# Mutating a nanobody against an Anaeromyxobacter HPF/RaiA protein

The target, an HPF/RaiA family ribosome-associated protein from Anaeromyxobacter: MHIDVRTRGFSITPGLRDAIERRLSFALDRYEQRIAGVRVVVGDLNGPRGGEDKSCRVEVRLRGARTVRATALDSDAYTAIGAAAHRAGRAVGRTLQRERATMLELLWLARSLSRSPSAA

The starting nanobody, numbered sequentially along its chain: QVQLVESGGGLVQPGGSLRLSCAASRSLSDFFYVGWYRQAPGKERESVASHEDDEDPKYADSVKGRFTISRDNAKNTVYLQMNSLKPEDTAVYYCTTVGNDGLGRSWGQGTQVTVSS

A model of the two together, with the target as the first chain:
């Protein structure tokens, strides 16, 4: 799974890149066959000292052109990354479950229409 | 861009209550983060309360149990309920939001809260 990592307002370190890749892989590897790409943007909003000014946005592009996004804010960049990754995994899971439920409903409807040919 | 307008500040006696409001010019669904900061005279602006989508609110230790952040999405308004107010709560209170992309932070103009006998 390819993860495109970008930063804004500070330089990415090897340690930060490794943390991002581990957290995203942990959250998303079980969906790998459904994922076309992942993009992570970590930013510094330059807020007051001790403020929640480190952001992480995760974008997961699913096969079938749907994109799932998750964002987190924290005073610590590693914490923001972990929270955004976790939210992204939950959001992908919910999206894929919703698609499965819709497909099953359509198949049930199609079967119902086949068993009851048009009366009108 | 968004405009944020705070209201509800004023003068109150110690132990009193105030409710601050922050009206947003756009839907609150455009923001994953809403928060309240304050700045006392001669001090740096500090975080007081914040709320991220689908998470529990966070509070500064000095206000836990006394302050509650909430929102009304139908009115595009964020609230800060302040109970058991103390003189050290005297400050200008600012509303802040961060957009769903995590990159855009907006601030209100502030509302003064004064806790004094």
């Amino acid at each position: 799974m390819h993860i495109d990592v970008r930063t804004r307002g500070f330089s990415i370190t090897p340690g930060l890149r490794d943390a991002i890749e581990r957290r995203l892989s942990f959250a998303l590897d079980r969906y790998e066959q459904r994922i076309a790409g992942v993009r992570v943007v970590v930013g510094d909003l330059n807020g007051p000292r001790g403020g929640e000014d480190k952001s992480c946005r995760v974008e997961v592009r699913l096969r079938g052109a749907r994109t799932v996004r998750a964002t987190a804010l924290d005073s610590d960049a590693y914490t923001a990354i972990g929270a955004a990754a976790h939210r992204a995994g939950r959001a992908v899971g919910r999206t894929l479950q919703r698609e499965r439920a819709t497909m099953l409903e359509l198949l049930w409807l199609a079967r119902s229409l086949s068993r009851s040919p048009s009366a009108a | 861009q968004v405009q944020l307008v705070e209201s509800g500040g004023g003068l109150v006696q110690p132990g009193g209550s105030l409710r601050l409001s922050c009206a947003a010019s756009r839907s609150l669904s455009d923001f994953f983060y809403v928060g309240w900061y304050r700045q006392a005279p001669g001090k740096e602006r500090e975080s007081v309360a914040s709320h991220e989508d689908d998470e529990d609110p966070k509070y500064a230790d000095s206000v836990k149990g006394r302050f509650t952040i909430s929102r009304d999405n139908a009115k595009n308004t964020v609230y800060l309920q302040m109970n058991s107010l103390k003189p050290e709560d005297t400050a200008v209170y600012y509303c802040t939001t961060v957009g769903n992309d995590g990159l855009g932070r907006s601030w209100g103009q502030g509302t003064q809260v004064t806790v004094s006998s």

Nothing was measured here; all structures and outcomes are computed predictions.

## Contacts with target E52, L73 and R87

The first mutant was Y33F/E52D. Binder Y33 hydrogen-bonded to target E52 and lay against target L73, while the binder's own E52 bonded to the L73 backbone and formed a salt bridge with target R87. The predicted binding outlook was strongly negative. No reliable complex emerged, perhaps because phenylalanine lacks the hydroxyl and aspartate has less reach.

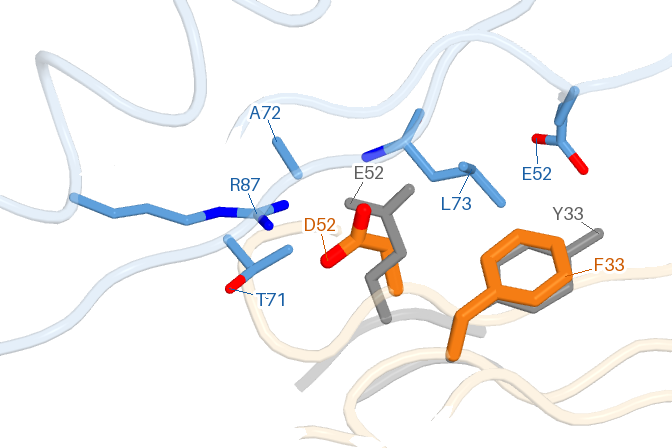
Y33F/E52D overlaid on the earlier pose near target E52, L73 and R87, with old side chains gray, new ones orange and target residues blue. Dashes in these pictures mark polar contacts in a single prediction; the description keeps to bonds found in a majority of the models.

E55Q/D101W/L103I changed CDR2's E55, which paired with target R87 and R90, and CDR3's D101 and L103, which grazed target R57 and T71 and met target R8, respectively. The computed call was very unfavorable. The nanobody could not be placed with confidence, and no single mutation could be blamed.

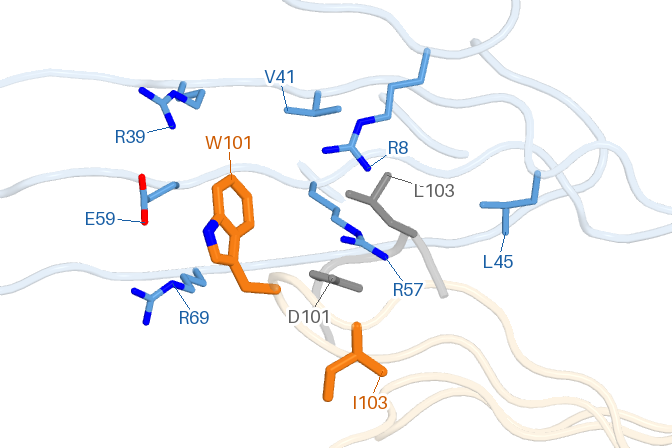
D101W and L103I near target R8, V41, L45 and R57.

E52R/G102S altered the binder glutamate facing target R87 and a CDR3 glycine whose backbone bonded to target S55. The prediction was a probable severe impairment. The pose became uncertain; an arginine facing another arginine would plausibly turn attraction into repulsion.

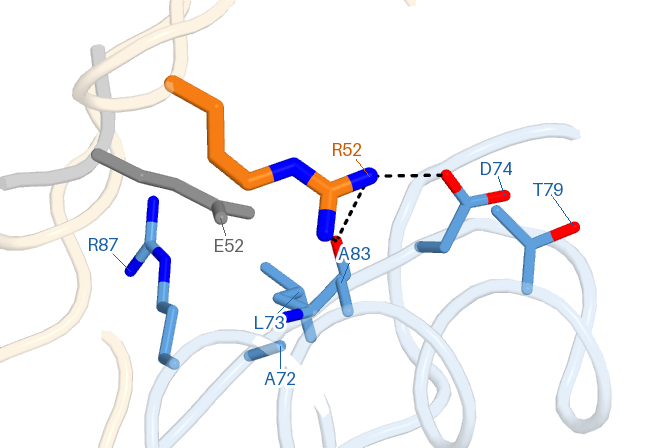
E52R near target L73, D74 and R87.

F31L/L103T combined a CDR1 position lacking steady contact with the leucine against target R8. The modelled outlook was negative, with no dependable pose. Threonine may offer too little nonpolar surface, though F31 could also have supported its own loop.

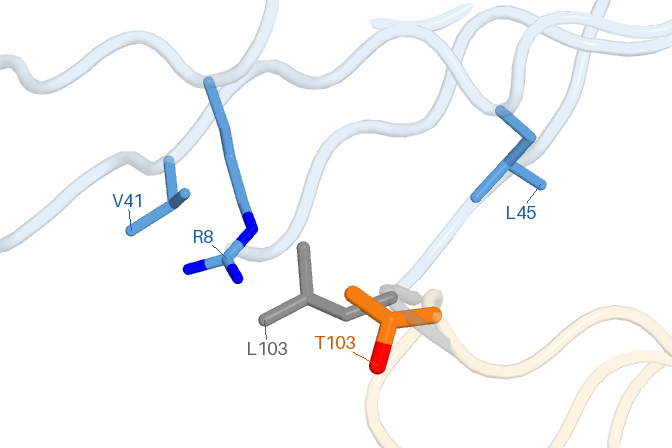
L103T near target R8, V41 and L45.

Y33N/S50H replaced binder residues that both hydrogen-bonded to target E52. The computed call was unfavorable, and the docking was unresolved. Both new side chains can donate hydrogen bonds, so geometry, or losing the ring against target L73, may have mattered more.

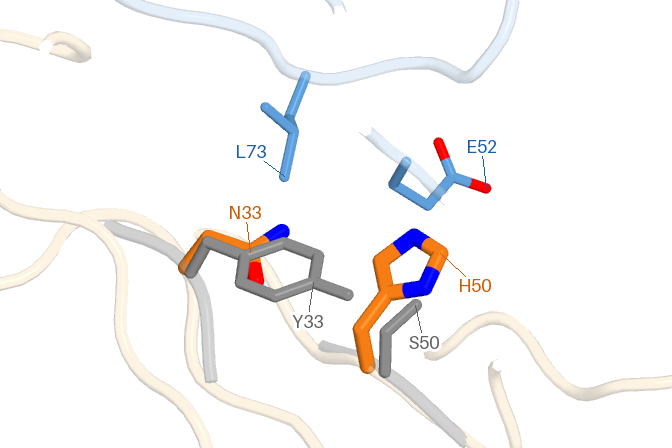
Y33N and S50H near target E52 and L73.

## The target strands and the CDR1 and CDR3 loops

F32L/Y33E/V98N changed Y33 again, along with F32, which covered target T71, A72 and L73, and V98, which touched target L45. A large impairment was predicted. No clear pose remained, plausibly because the mutant gave up nonpolar surface and brought an acid toward target E52.

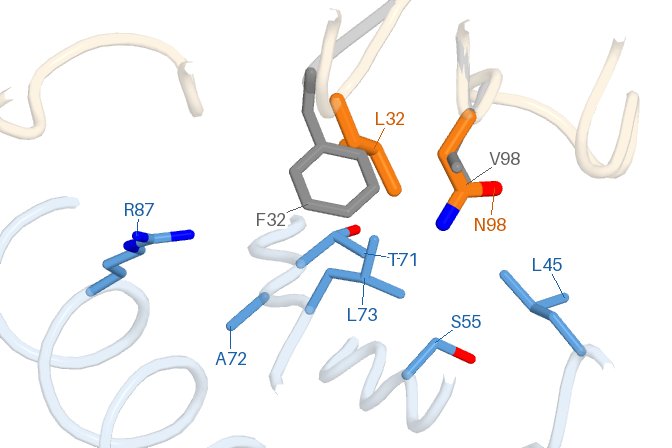
F32L and V98N overlaid on the earlier pose near target L45, T71, A72 and L73.

F32T/D101E altered the same phenylalanine and the aspartate that skimmed target R57 and T71. The predicted outlook was strongly negative, again without a trustworthy complex. Trading a broad ring for a small polar group seemed the likelier cause, though it was not isolated.

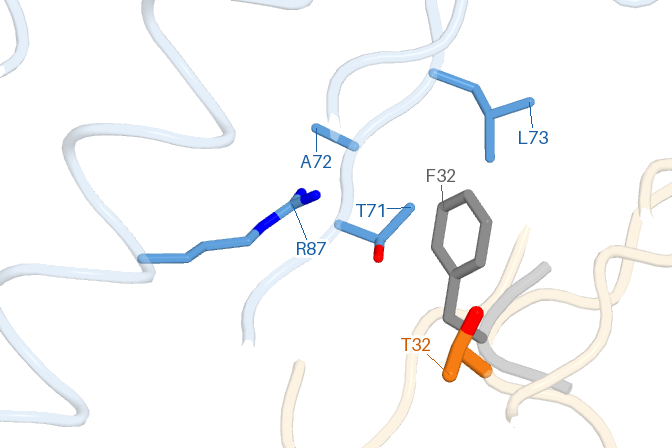
F32T near target T71, A72 and L73.

E55Q/L103F revisited the acid paired with target R87 and R90 and the leucine on target R8. The computed call was favorable, and this mutant became the incumbent. Binder Q55 lost the salt bridges but still rested on R87, while F103 spread across target R8, V41, V42, G43, L45 and S55. The ring probably covered this strand surface better than leucine, isoleucine or threonine could, although the two mutations share the credit.

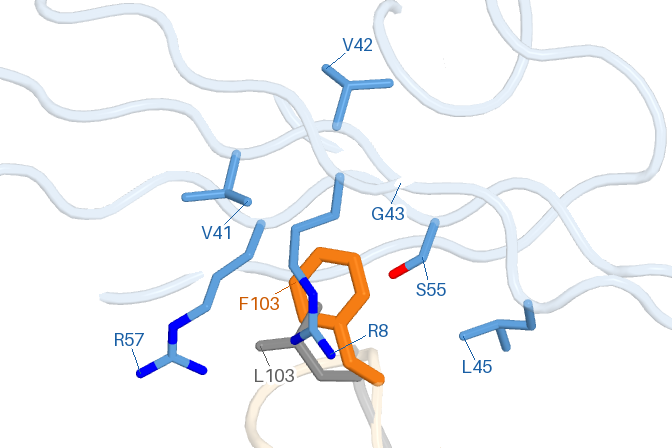
L103F near target R8, V41, V42, G43, L45 and S55.

## Around target E52 and R57

S50W/G99L/N100L changed the serine bonded to target E52, a glycine without steady contact, and N100, whose backbone now bonded to target R57. Against the incumbent, the prediction was a probable impairment. Binder W50 leaned on target E52 without the hydrogen bond, L99 found no partner, and L100 only brushed target R57 and T71. Binder K58 also lost its salt bridge to target D74. Together, these polar losses may have outweighed the added packing.

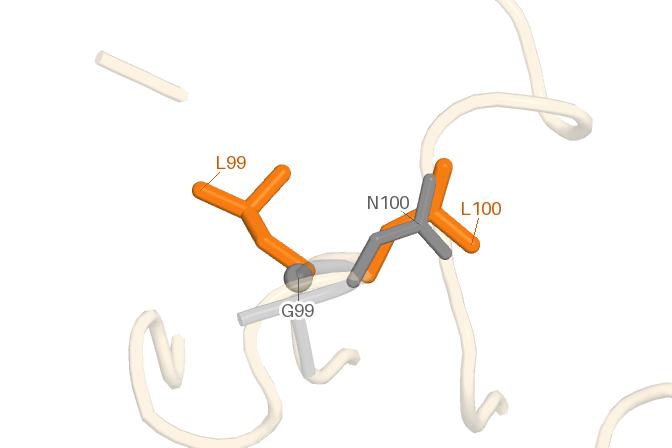
G99L and N100L, with no target residue close enough to draw.

F32W/G102V enlarged both the ring on target T71 through L73 and the glycine bonded to target S55. The modelled outlook was strongly negative. No convincing pose was found, suggesting that one or both sites lacked room.

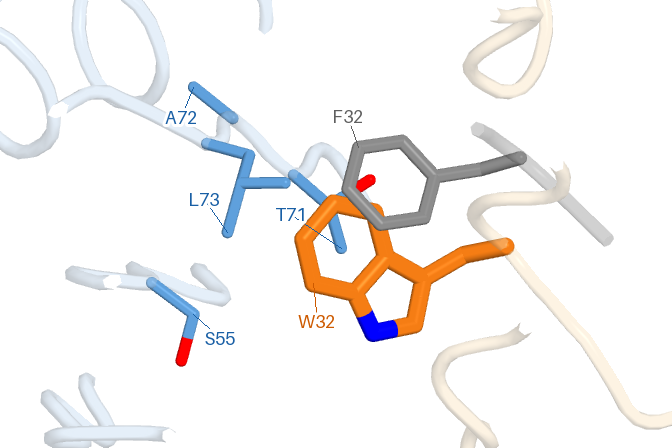
F32W near target S55, T71, A72 and L73.

S50W/G99L/G104T again replaced the serine on target E52, this time with two glycines that made no steady contact. The computed call was favorable, giving a new incumbent. Binder W50 settled against target E52 and F103 reached target R57, while L99 and T104 stayed uninvolved. However, binder Y33 stopped packing against target E52, and binder K58 left target D74 to sit near the like-charged R87. These contacts hardly explained the gain. Since S50W/G99L had also appeared in a losing mutant, the difference lay in adding G104T, keeping N100, or both.

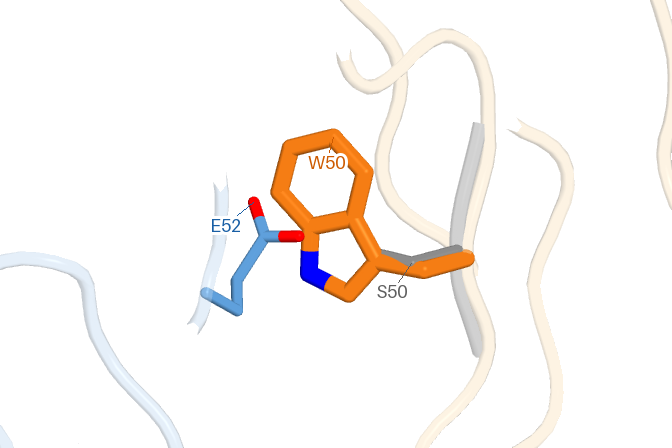
S50W beside target E52.

F32H/D101E changed the phenylalanine over target T71 through L73 and the aspartate whose backbone by then bonded to target R57. A severe impairment was predicted, and the placement was unreliable. Histidine may be too polar for that patch, but D101E, present in an earlier large loss, was also suspect.

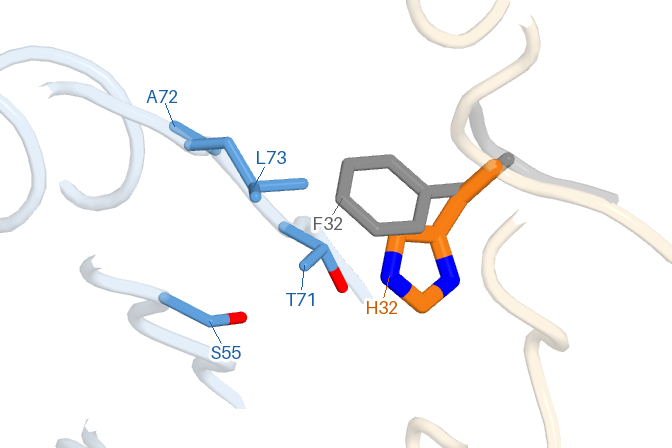
F32H overlaid on the earlier pose near target S55, T71, A72 and L73.

## CDR2 and the CDR3 tip

E52Y/F103Y altered the binder glutamate holding target L73 and R87, and the ring lying across target R8, V41, G43, L45, S55 and R57. The predicted outlook was strongly negative, with no well-defined complex. Losing the charge could account for this, so the cost of the added hydroxyl at binder position 103 remained unknown.

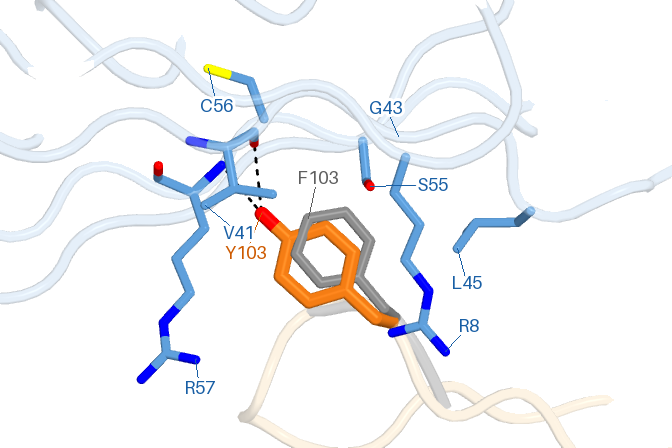
F103Y near target R8, V41, G43, L45, S55 and R57.

D53N/N100L changed a CDR2 aspartate without steady contact and an asparagine that now only grazed target R57. The computed call was favorable, and both mutations were carried forward. Binder N53 remained out of contact, but the L100 backbone bonded to target R57. Elsewhere, binder Y33 regained its packing with target E52, framework Y37 bonded to the target G50 backbone, and binder V98 met target L73. This suggested a subtle reseating of the nanobody. N100L had earlier been part of a loss, so any benefit from it probably depended on context.

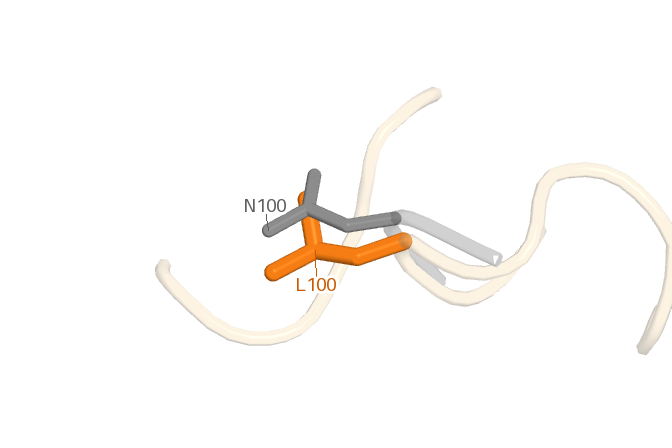
N100L, with no target residue near enough to be shown.

V98I/G102I enlarged the valine on target L73 and the glycine bonded to target S55. The prediction was a probable large impairment. The pose was indeterminate, perhaps because isoleucine crowded the close backbone approach to S55.

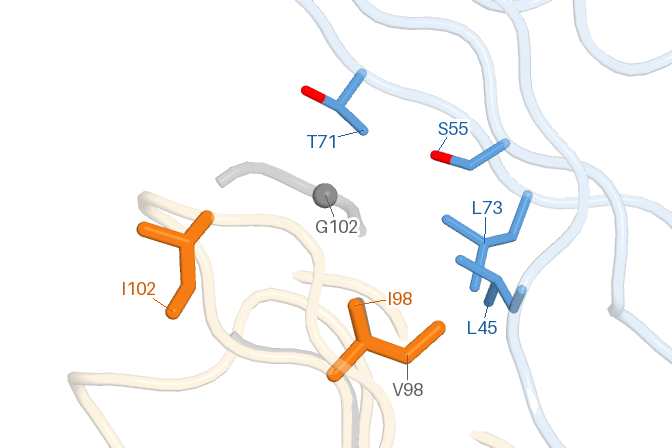
V98I and G102I overlaid on the earlier pose near target L45, S55, T71 and L73.

E52W/G102H put rings in place of that same glycine and the binder glutamate engaging target L73 and R87. The modelled outlook was strongly negative. No credible complex formed, consistent with a lost salt bridge, crowding at target S55, or both.

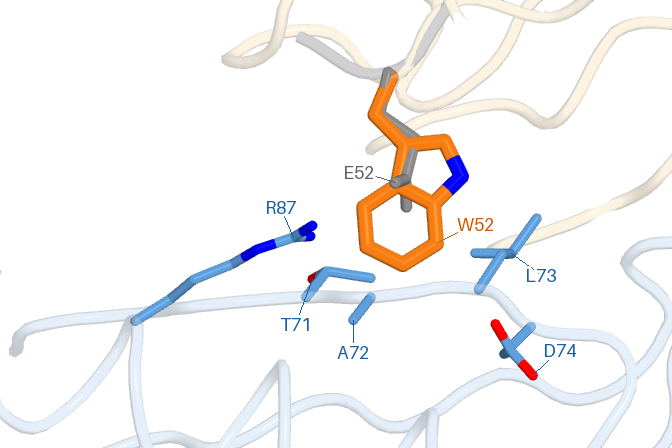
E52W overlaid on the earlier pose near target L73, D74 and R87.

## The interface as a whole

The best design carried S50W/D53N/E55Q/G99L/N100L/L103F/G104T. It was predicted to be far better than the starting nanobody, with moderate confidence in its interface.

Its sequence: QVQLVESGGGLVQPGGSLRLSCAASRSLSDFFYVGWYRQAPGKERESVAWHENDQDPKYADSVKGRFTISRDNAKNTVYLQMNSLKPEDTAVYYCTTVLLDGFTRSWGQGTQVTVSS

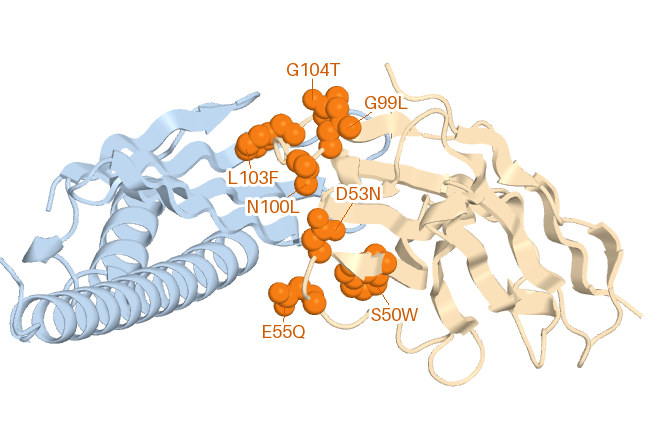
The final complex, with the target pale blue, the binder pale orange and side chains that differ from the start as orange spheres.

The predictions favor phenylalanine at binder position 103, covering the target surface around R8, V41, G43 and L45, next to a glycine at 102 whose backbone bonds to target S55. They also favor binder F32 over target T71 through L73, with V98 alongside, and a full-length glutamate at binder 52 to span the target's L73 backbone and R87.

The target loop from L45 to E52 was held by binder Y33 and W50, framework Y37, R45, S47 and W107, and CDR3's R105. These supplied aromatic surfaces and hydrogen-bond donors. Binder position 55 did not appear to need a charge, since glutamine could hydrogen-bond to target R87.

The predictions argue against replacing binder F32, Y33 or E52, or adding any side chain at G102. Every mutant that did so fared worse, though each carried other mutations too. There appeared to be more freedom at binder positions 50, 53, 55, 99, 100 and 104, where the combination mattered and contacts alone were a poor guide.